# An antibody Fv against the KH domain of K homology domain-containing protein 4

An arginine stood out at this site, projecting from a helix beside a hydrophobic patch, where the starting antibody engaged both its charge and its backbone. The target was the KH domain of K homology domain-containing protein 4 from Mycosarcoma maydis.

Target sequence: FEVRFQIELANEHREFISGKKNGKVNKVMKQCGVRIKFETFNDYNFLIDVSGNDRNGVLQGLGLLQEELP

Starting Fv: VH: EVQLVQSGAEVKKPGESLKISCKGSGYGSTLVPMGWVRQMPGKGLEWMGDIIMLFNIINYSEKFKVQVTISADKSISTAYLQWSSLKASDTAMYYCARNMLLEETKKVVGIAYWGQGTLVTVSS VL: DIVMTQTPLSLSVTPGQPASISCRSSQSLVGVNGDNTLHWYLQKPGQSPQLLIYKASTRASGVPDRFSGSGSGTDFTLKISRVEAEDVGVYYCSQNIHLSETFGQGTKVEIK

Predicted complex (target, then binder):
């Protein structure tokens, strides 16, 4: 069964979290064995959907991306 | 150093509500799960569920998900376990528990930090 | 839920002799990064549990080297090379690979 966390963040953080040409996100997906999807939500916020079959991998992925948050 | 301090022992009657607390200090990331573990008298450990305070993500053991409510107030680093209507079978020791974070990899592993326990006694 | 089965449930040991506790899981505990997501705890009489071993074989800080963990996948073993009086209590294995954590039933270790 799949573990899936969805969180909402301010649009201004999107590029910091994704990295140049999605480089940060792609590295995290490979390292943690997770899928990460960004979705447009509204004028102020976007959504990050992190999913995988290993809860600890999903948490690890979020922790690595959190380093980019102010 | 990480410390988990729980609210004091409770003696309650069946049908009463109860909310017990666990305050963390000495840091840890609010991304790391804070959980609850039940131990009935003379019995083993049962994981009830946990909360990731940063995002208010709550996971329950299937056995407990309709029996208790887990919540938190991240501004004071405190997790809660709550019953709307206690039963005699809820008599147990309740531990709060925090997983260990390996900082180099951000991996969450076993439960390294345990509170002192809150004894809940439910009897007529 | 992943079922964790410990054997034996009770163990009476002469001081200084070895002890061995088995833990079997109903599903593989190997995470996506290859780690065995299996942990061991000791609960001494009247105390909160304490972490002994994490990721099957890594000793937690302050845990004596007479404790060792081994195994992979679904079969795991905790060994105490020479049991001391302070080692009495109940030993639990646990897993936290998926949404919920589960514990084994516990193995009570006593000195005879």
């Amino acid at each position: 069964f799949e573990v899936r966390f969805q969180i909402e963040l301010a649009n201004e953080h999107r590029e910091f979290i994704s990295g140049k040409k999605n480089g940060k996100v792609n590295k995290v997906m490979k390292q943690c064995g997770v899928r990460i999807k960004f979705e447009t939500f509204n004028d102020y916020n976007f959504l990050i959907d992190v999913s995988g079959n290993d809860r600890n991998g999903v948490l690890q992925g979020l922790g690595l991306l959190q380093e980019e948050l102010p | 150093e990480v410390q988990l301090v729980q609210s004091g022992a409770e003696v309650k009657k069946p049908g009463e509500s109860l909310k017990i607390s666990c305050k963390g200090s000495g840091y840890g990331s609010t991304l790391v799960p804070m959980g609850w573990v039940r131990q009935m008298p003379g019995k083993g450990l049962e994981w009830m569920g946990d909360i990731i305070m940063l995002f208010n993500i709550i996971n329950y053991s299937e056995k407990f998900k309709v029996q208790v409510t887990i919540s938190a107030d991240k501004s004071i680093s405190t997790a809660y376990l709550q019953w709307s209507s206690l039963k005699a079978s809820d008599t147990a020791m309740y531990y709060c528990a925090r997983n260990m974070l390996l900082e180099e990899t951000k991996k969450v592993v076993g439960i390294a930090y345990w509170g002192q326990g809150t004894l809940v006694t439910v009897s007529s | 839920d992943i079922v964790m089965t410990q054997t034996p449930l009770s163990l009476s040991v002469t001081p200084g002799q070895p002890a061995s506790i088995s833990c079997r899981s109903s599903q593989s505990l190997v995470g996506v990064n290859g780690d065995n997501t299996l942990h061991w705890y000791l609960q001494k009489p009247g105390q909160s549990p304490q972490l002994l071993i994490y990721k099957a074989s890594t000793r937690a800080s302050g845990v004596p080297d007479r404790f060792s963990g081994s195994g992979s996948g679904t079969d795991f073993t905790l060994k105490i090379s020479r049991v001391e009086a302070e080692d009495v209590g109940v030993y639990y294995c646990s897993q936290n690979i998926h949404l919920s954590e589960t514990f084994g039933q516990g193995t009570k270790v006593e000195i005879k």

All structures and binding outcomes here were predicted by a model, not measured. Binder residues are marked VH or VL and numbered sequentially along each chain; unmarked residues belong to the target.

At the start, VH Asp50 formed a salt bridge with the target's Arg55, while VH Ile52, VH Phe55 and VH Ile57 together covered Phe5, Ile7 and Leu59. Each variant was made from the best design so far, called the template.

## The light-chain loops and the hydrophobic patch

In the computational screen, VL Leu99Asp was predicted to leave binding about unchanged. The leucine had rested against Phe1 and Val3, whereas the aspartate lay against Arg55, and VL Val32 let go of Asp54. Placing an acid near the arginine may have offset the lost hydrophobic contact. The template kept leucine.

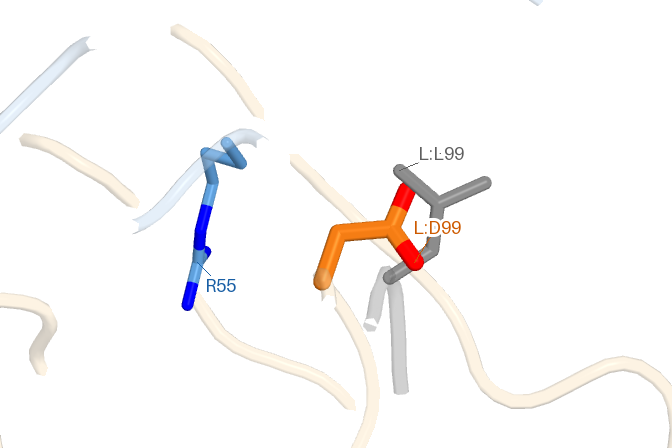
VL Leu99Asp near Arg55, with the old binder laid onto the new pose, the old side chain gray, the new one orange and the target residue blue. Here and below, any dashes link polar atoms that lie close in one sampled model; the text counts only contacts that most of the models share.

When VH Pro33Leu/VL Val32Ala was introduced, predicted binding stayed about the same. The leucine met Leu59 as the proline had, and the alanine kept a backbone hydrogen bond to Asp54 but not the valine's packing. VH Val108 gained contact with Asn56 as VH Leu31 lost Leu62. Neither edit was kept.

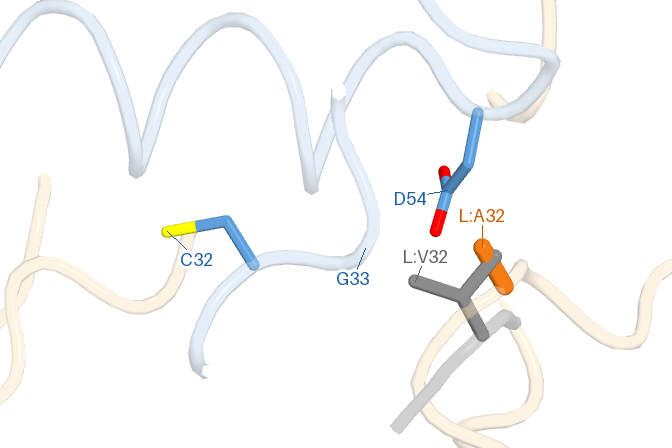
VL Val32Ala beside the target's Cys32, Gly33 and Asp54.

For VH Phe55Leu/VH Lys107Gln, modelled binding remained level with the template. In CDR-H2, the leucine touched Phe5 where the ring had touched Ile7, so the patch still had a hydrophobic partner. The glutamine drew closer to Gln60, while VL Val32 lost Asp54. The pair was set aside.

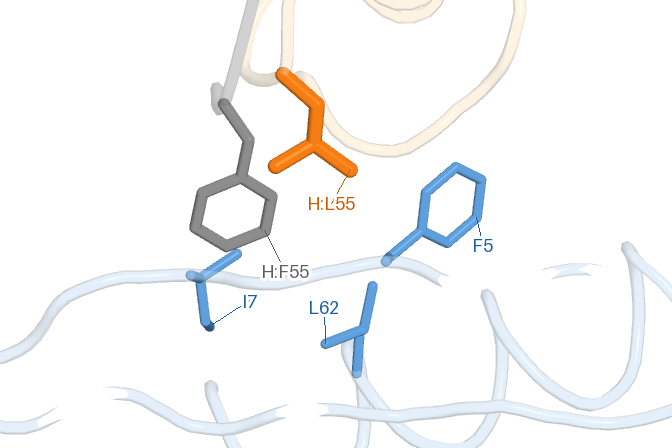
VH Phe55Leu among the target's Phe5, Ile7 and Leu62.

VL Ile97Val was predicted to make little difference to binding. The isoleucine's main-chain hydrogen bond with Arg55 disappeared, and the valine only grazed Asp54 and Asn56. VH Lys106 also lost its salt bridge to Glu67, but new contacts from VH Phe55 to Phe5 and VL Val32 to Gly33 may have compensated. Isoleucine stayed.

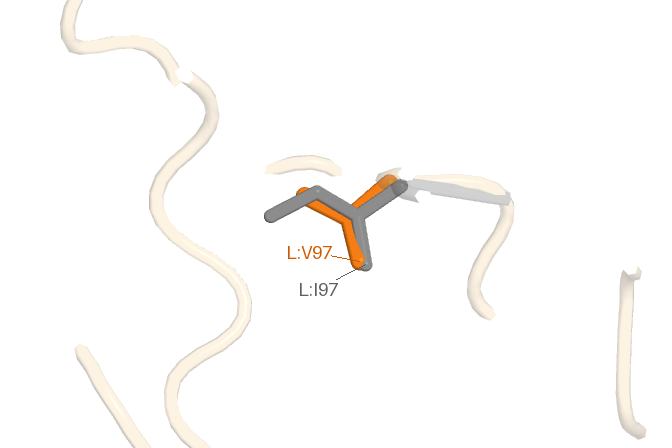
VL Ile97Val, with the old binder laid onto the new pose and no target residue near enough to draw.

## CDR-H3 along the helix

With VH Lys106Phe in place, predicted binding weakened. The lysine had run along Gln60 and Leu64 and paired with Glu67. A phenyl ring cannot supply that charge, but it could not be placed reliably, so the cause remained uncertain. The edit was dropped.

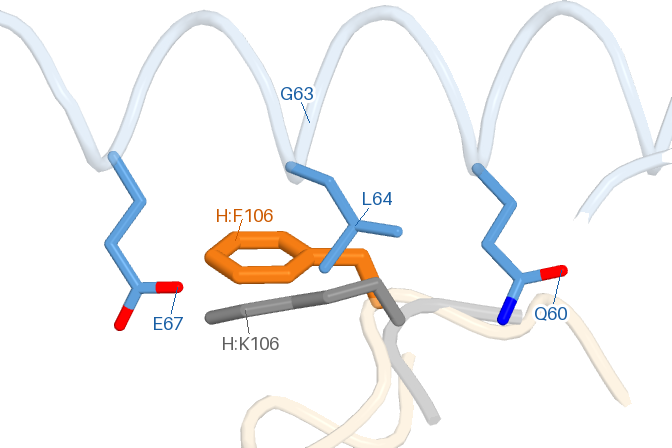
VH Lys106Phe with the target's Gln60, Gly63, Leu64 and Glu67.

For VH Leu31Val/VH Val108Pro, computed binding improved on the template. Contact from VH position 31 shifted from Leu62 to Gly63. The proline settled against Asn56, Leu59 and Gln60, where the old valine had only brushed the helix. VH Lys107 gained a salt bridge with Asp54 and VH Phe55 reached Gln66, although VH Lys106 left Leu64 and Glu67. Proline may have stiffened the loop in a close-fitting shape, but neither edit was tested alone. Both entered the template.

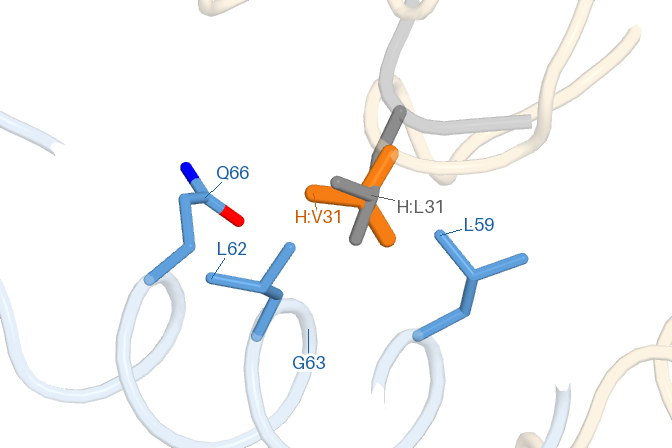
VH Leu31Val with the target's Leu59, Leu62, Gly63 and Gln66.

## Around Asp54 and Asn56

In the screen, VL Asn96Arg was predicted to weaken binding sharply. The asparagine had hydrogen-bonded to Asn56 through both backbone and side chain. The model found no dependable position for the arginine; plausibly, a long, charged side chain did not fit where a short amide had. Asparagine was retained.

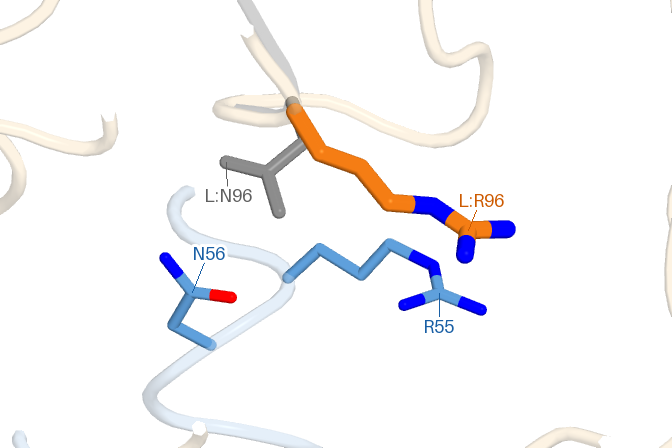
VL Asn96Arg beside the target's Arg55 and Asn56.

When VL Val32Phe was introduced, expected binding stayed much the same. The backbone hydrogen bond to Asp54 survived, while side-chain packing moved from Asp54 to Cys32 and Gly33. This looked like an even exchange, and the template kept valine.

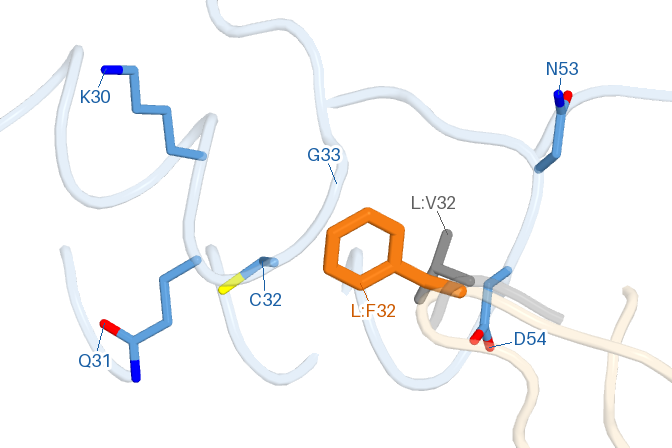
VL Val32Phe near the target's Cys32, Gly33, Asn53 and Asp54.

For VL Thr37Asp/VL Ile97Thr, predicted binding deteriorated greatly. The aspartate turned a faint contact with Asn56 into a hydrogen bond, but brought negative charge close to Asp54. The new threonine kept the main-chain bond with Arg55 and lost the isoleucine's packing against Asp54. VH Lys107 also lost its salt bridge to Asp54, while VH Lys106 regained Glu67. Repulsion was a likely contributor, though the edits were not separated. Neither was carried forward.

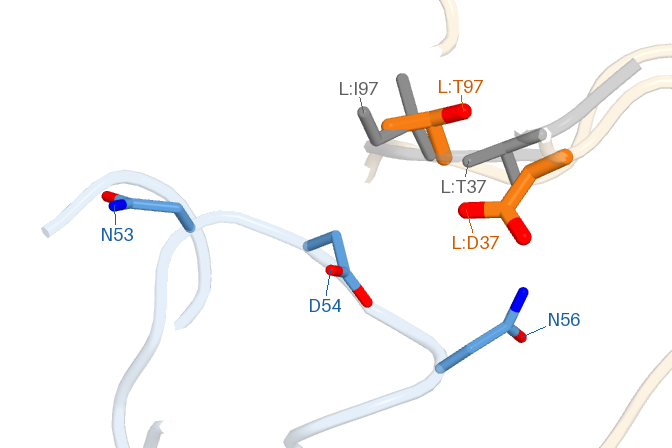
VL Thr37Asp/VL Ile97Thr with the target's Asn53, Asp54 and Asn56.

## Phe1 and the edges of the site

VL His98Ser was predicted to strengthen binding. The histidine had only skimmed Phe1, Val3 and Arg55. The serine sat against Phe1, and neighbouring VL Ile97 now reached that ring too, suggesting that a smaller side chain let CDR-L3 approach more closely. This variant became the template.

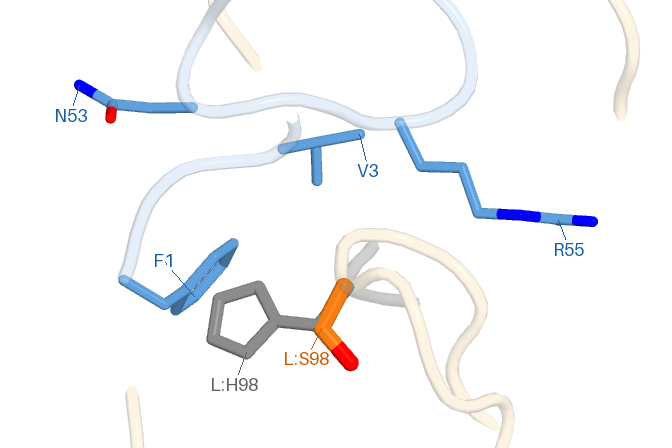
VL His98Ser with the target's Phe1, Val3, Asn53 and Arg55.

With VH Ser29Leu added, modelled binding stayed about the same. Neither serine nor leucine held a lasting contact with the target, and a new contact between VH Phe55 and Leu62 brought no evident benefit. Serine was kept.

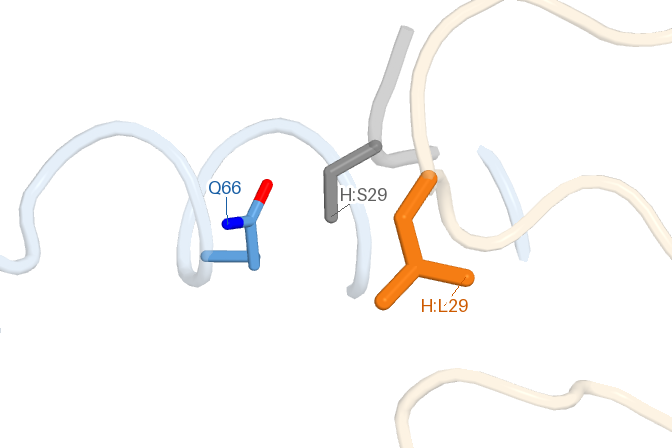
VH Ser29Leu shown with the target's Gln66.

For VL Gly31Ala, predicted binding improved relative to the template. Glycine had scarcely reached Asp54, whereas alanine rested against it, and VL Val32 gave up its own contacts there. VH Asn99 also gained a hydrogen bond to Arg55. The added methyl group probably filled a small gap without introducing charge. The edit joined the template.

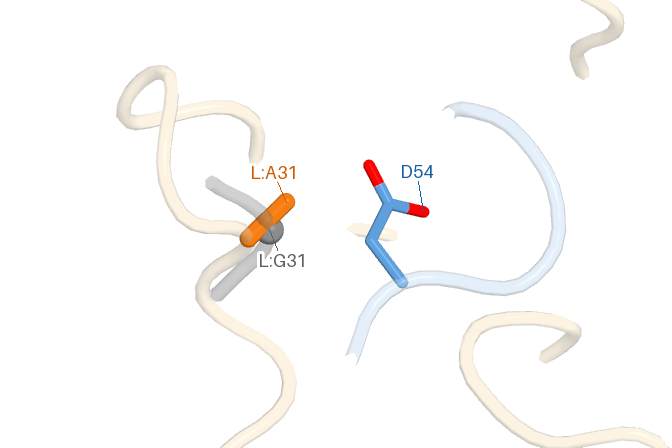
VL Gly31Ala beside the target's Asp54.

In the screen, VL Ser98Arg was predicted to weaken binding severely. The arginine hydrogen-bonded to the backbone of Asn53 but gave up the serine's contact with Phe1. VL Ile2 and VL Ile97 lost Phe1 as well, and the salt bridge from VH Lys107 to Asp54 broke. Together with the histidine result, this suggested that bulk here hindered packing around Phe1. Serine stayed.

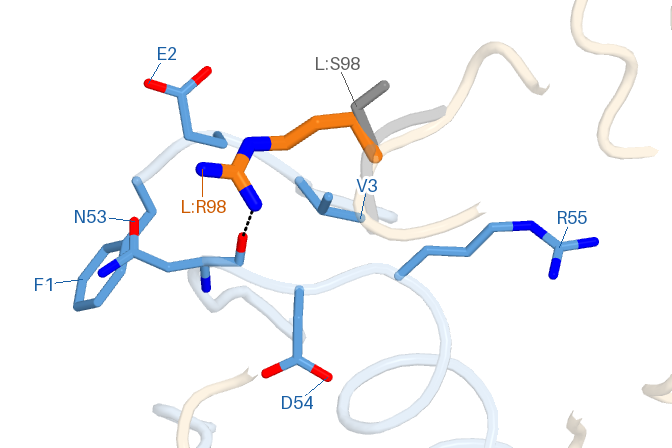
VL Ser98Arg near the target's Phe1, Asn53, Asp54 and Arg55.

## The helix face and the Arg55 backbone

When VH Leu54Thr/VH Pro108Leu was introduced, computed binding became far weaker. The threonine kept little of the old leucine's contact with Gln66. In CDR-H3, the new leucine still met Asn56 and Leu59 but no longer Gln60. VH Ile52 also left Leu59, and VH Asn99 lost its bond to Arg55. Reduced packing in CDR-H2, a looser CDR-H3 or both could have been responsible. The pair was discarded.

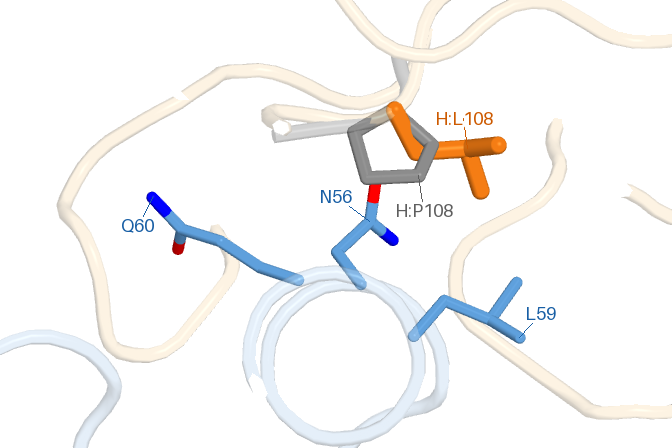
VH Pro108Leu with the target's Asn56, Leu59 and Gln60.

For VL Ile97Val, now on the updated template, predicted binding was essentially unchanged. Valine kept the contact with Phe1 and the main-chain bond with Arg55, but lost Asp54. Elsewhere, VH Ile52 left Leu59, while VH Val31 reached Gln66 and VL Val32 reached Gly33. Isoleucine's extra carbon seemed dispensable, though the template retained it.

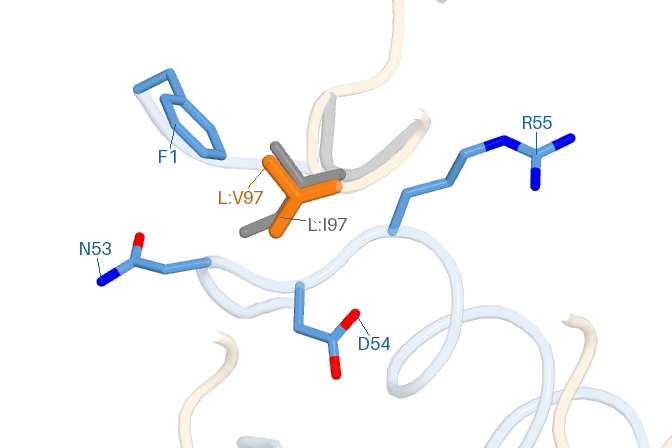
VL Ile97Val with the target's Phe1, Asn53, Asp54 and Arg55.

## The whole interface

The best design carried VH Leu31Val/VH Val108Pro/VL Gly31Ala/VL His98Ser. It was predicted to bind far better than the start, and its interface was modelled with confidence.

Final Fv: VH: EVQLVQSGAEVKKPGESLKISCKGSGYGSTVVPMGWVRQMPGKGLEWMGDIIMLFNIINYSEKFKVQVTISADKSISTAYLQWSSLKASDTAMYYCARNMLLEETKKPVGIAYWGQGTLVTVSS VL: DIVMTQTPLSLSVTPGQPASISCRSSQSLVAVNGDNTLHWYLQKPGQSPQLLIYKASTRASGVPDRFSGSGSGTDFTLKISRVEAEDVGVYYCSQNISLSETFGQGTKVEIK

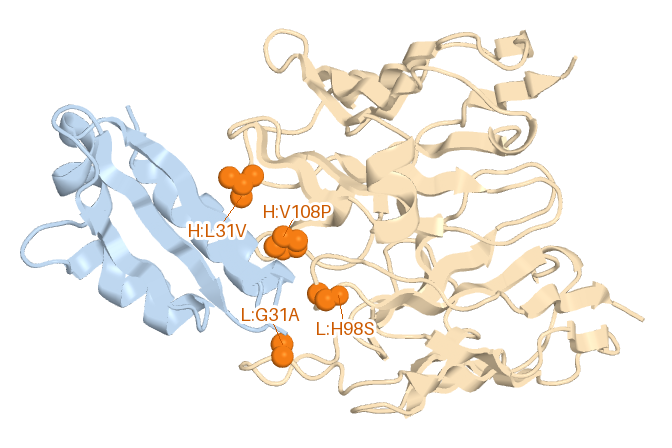
The final complex, with the target pale blue, the binder pale orange and side chains that differ from the start as orange spheres.

The predictions favored a polar centre flanked by close packing. In the best design, VH Asp50 and VL Glu101 supplied acids for Arg55, supported by hydrogen bonds from VH Asn99 and the VL Ile97 backbone. The short amide of VL Asn96 met Asn56, and the positive charge of VH Lys107 met Asp54. Hydrophobic side chains at VH 52, 55 and 57 and VL 99 covered the target's strand, although VL 99 tolerated aspartate.

Small residues were favored at VL 31 (alanine, against Asp54) and VL 98 (serine, against Phe1), with either isoleucine or valine at VL 97. Along the helix, the preferred combination was VH Val31, VH Leu54 and VH Pro108. The predictions argued against arginine at VL 96 or VL 98, phenylalanine at VH 106 and, on the evidence of paired edits only, adding an acid near Asp54 or replacing VH Leu54 and VH Pro108 together.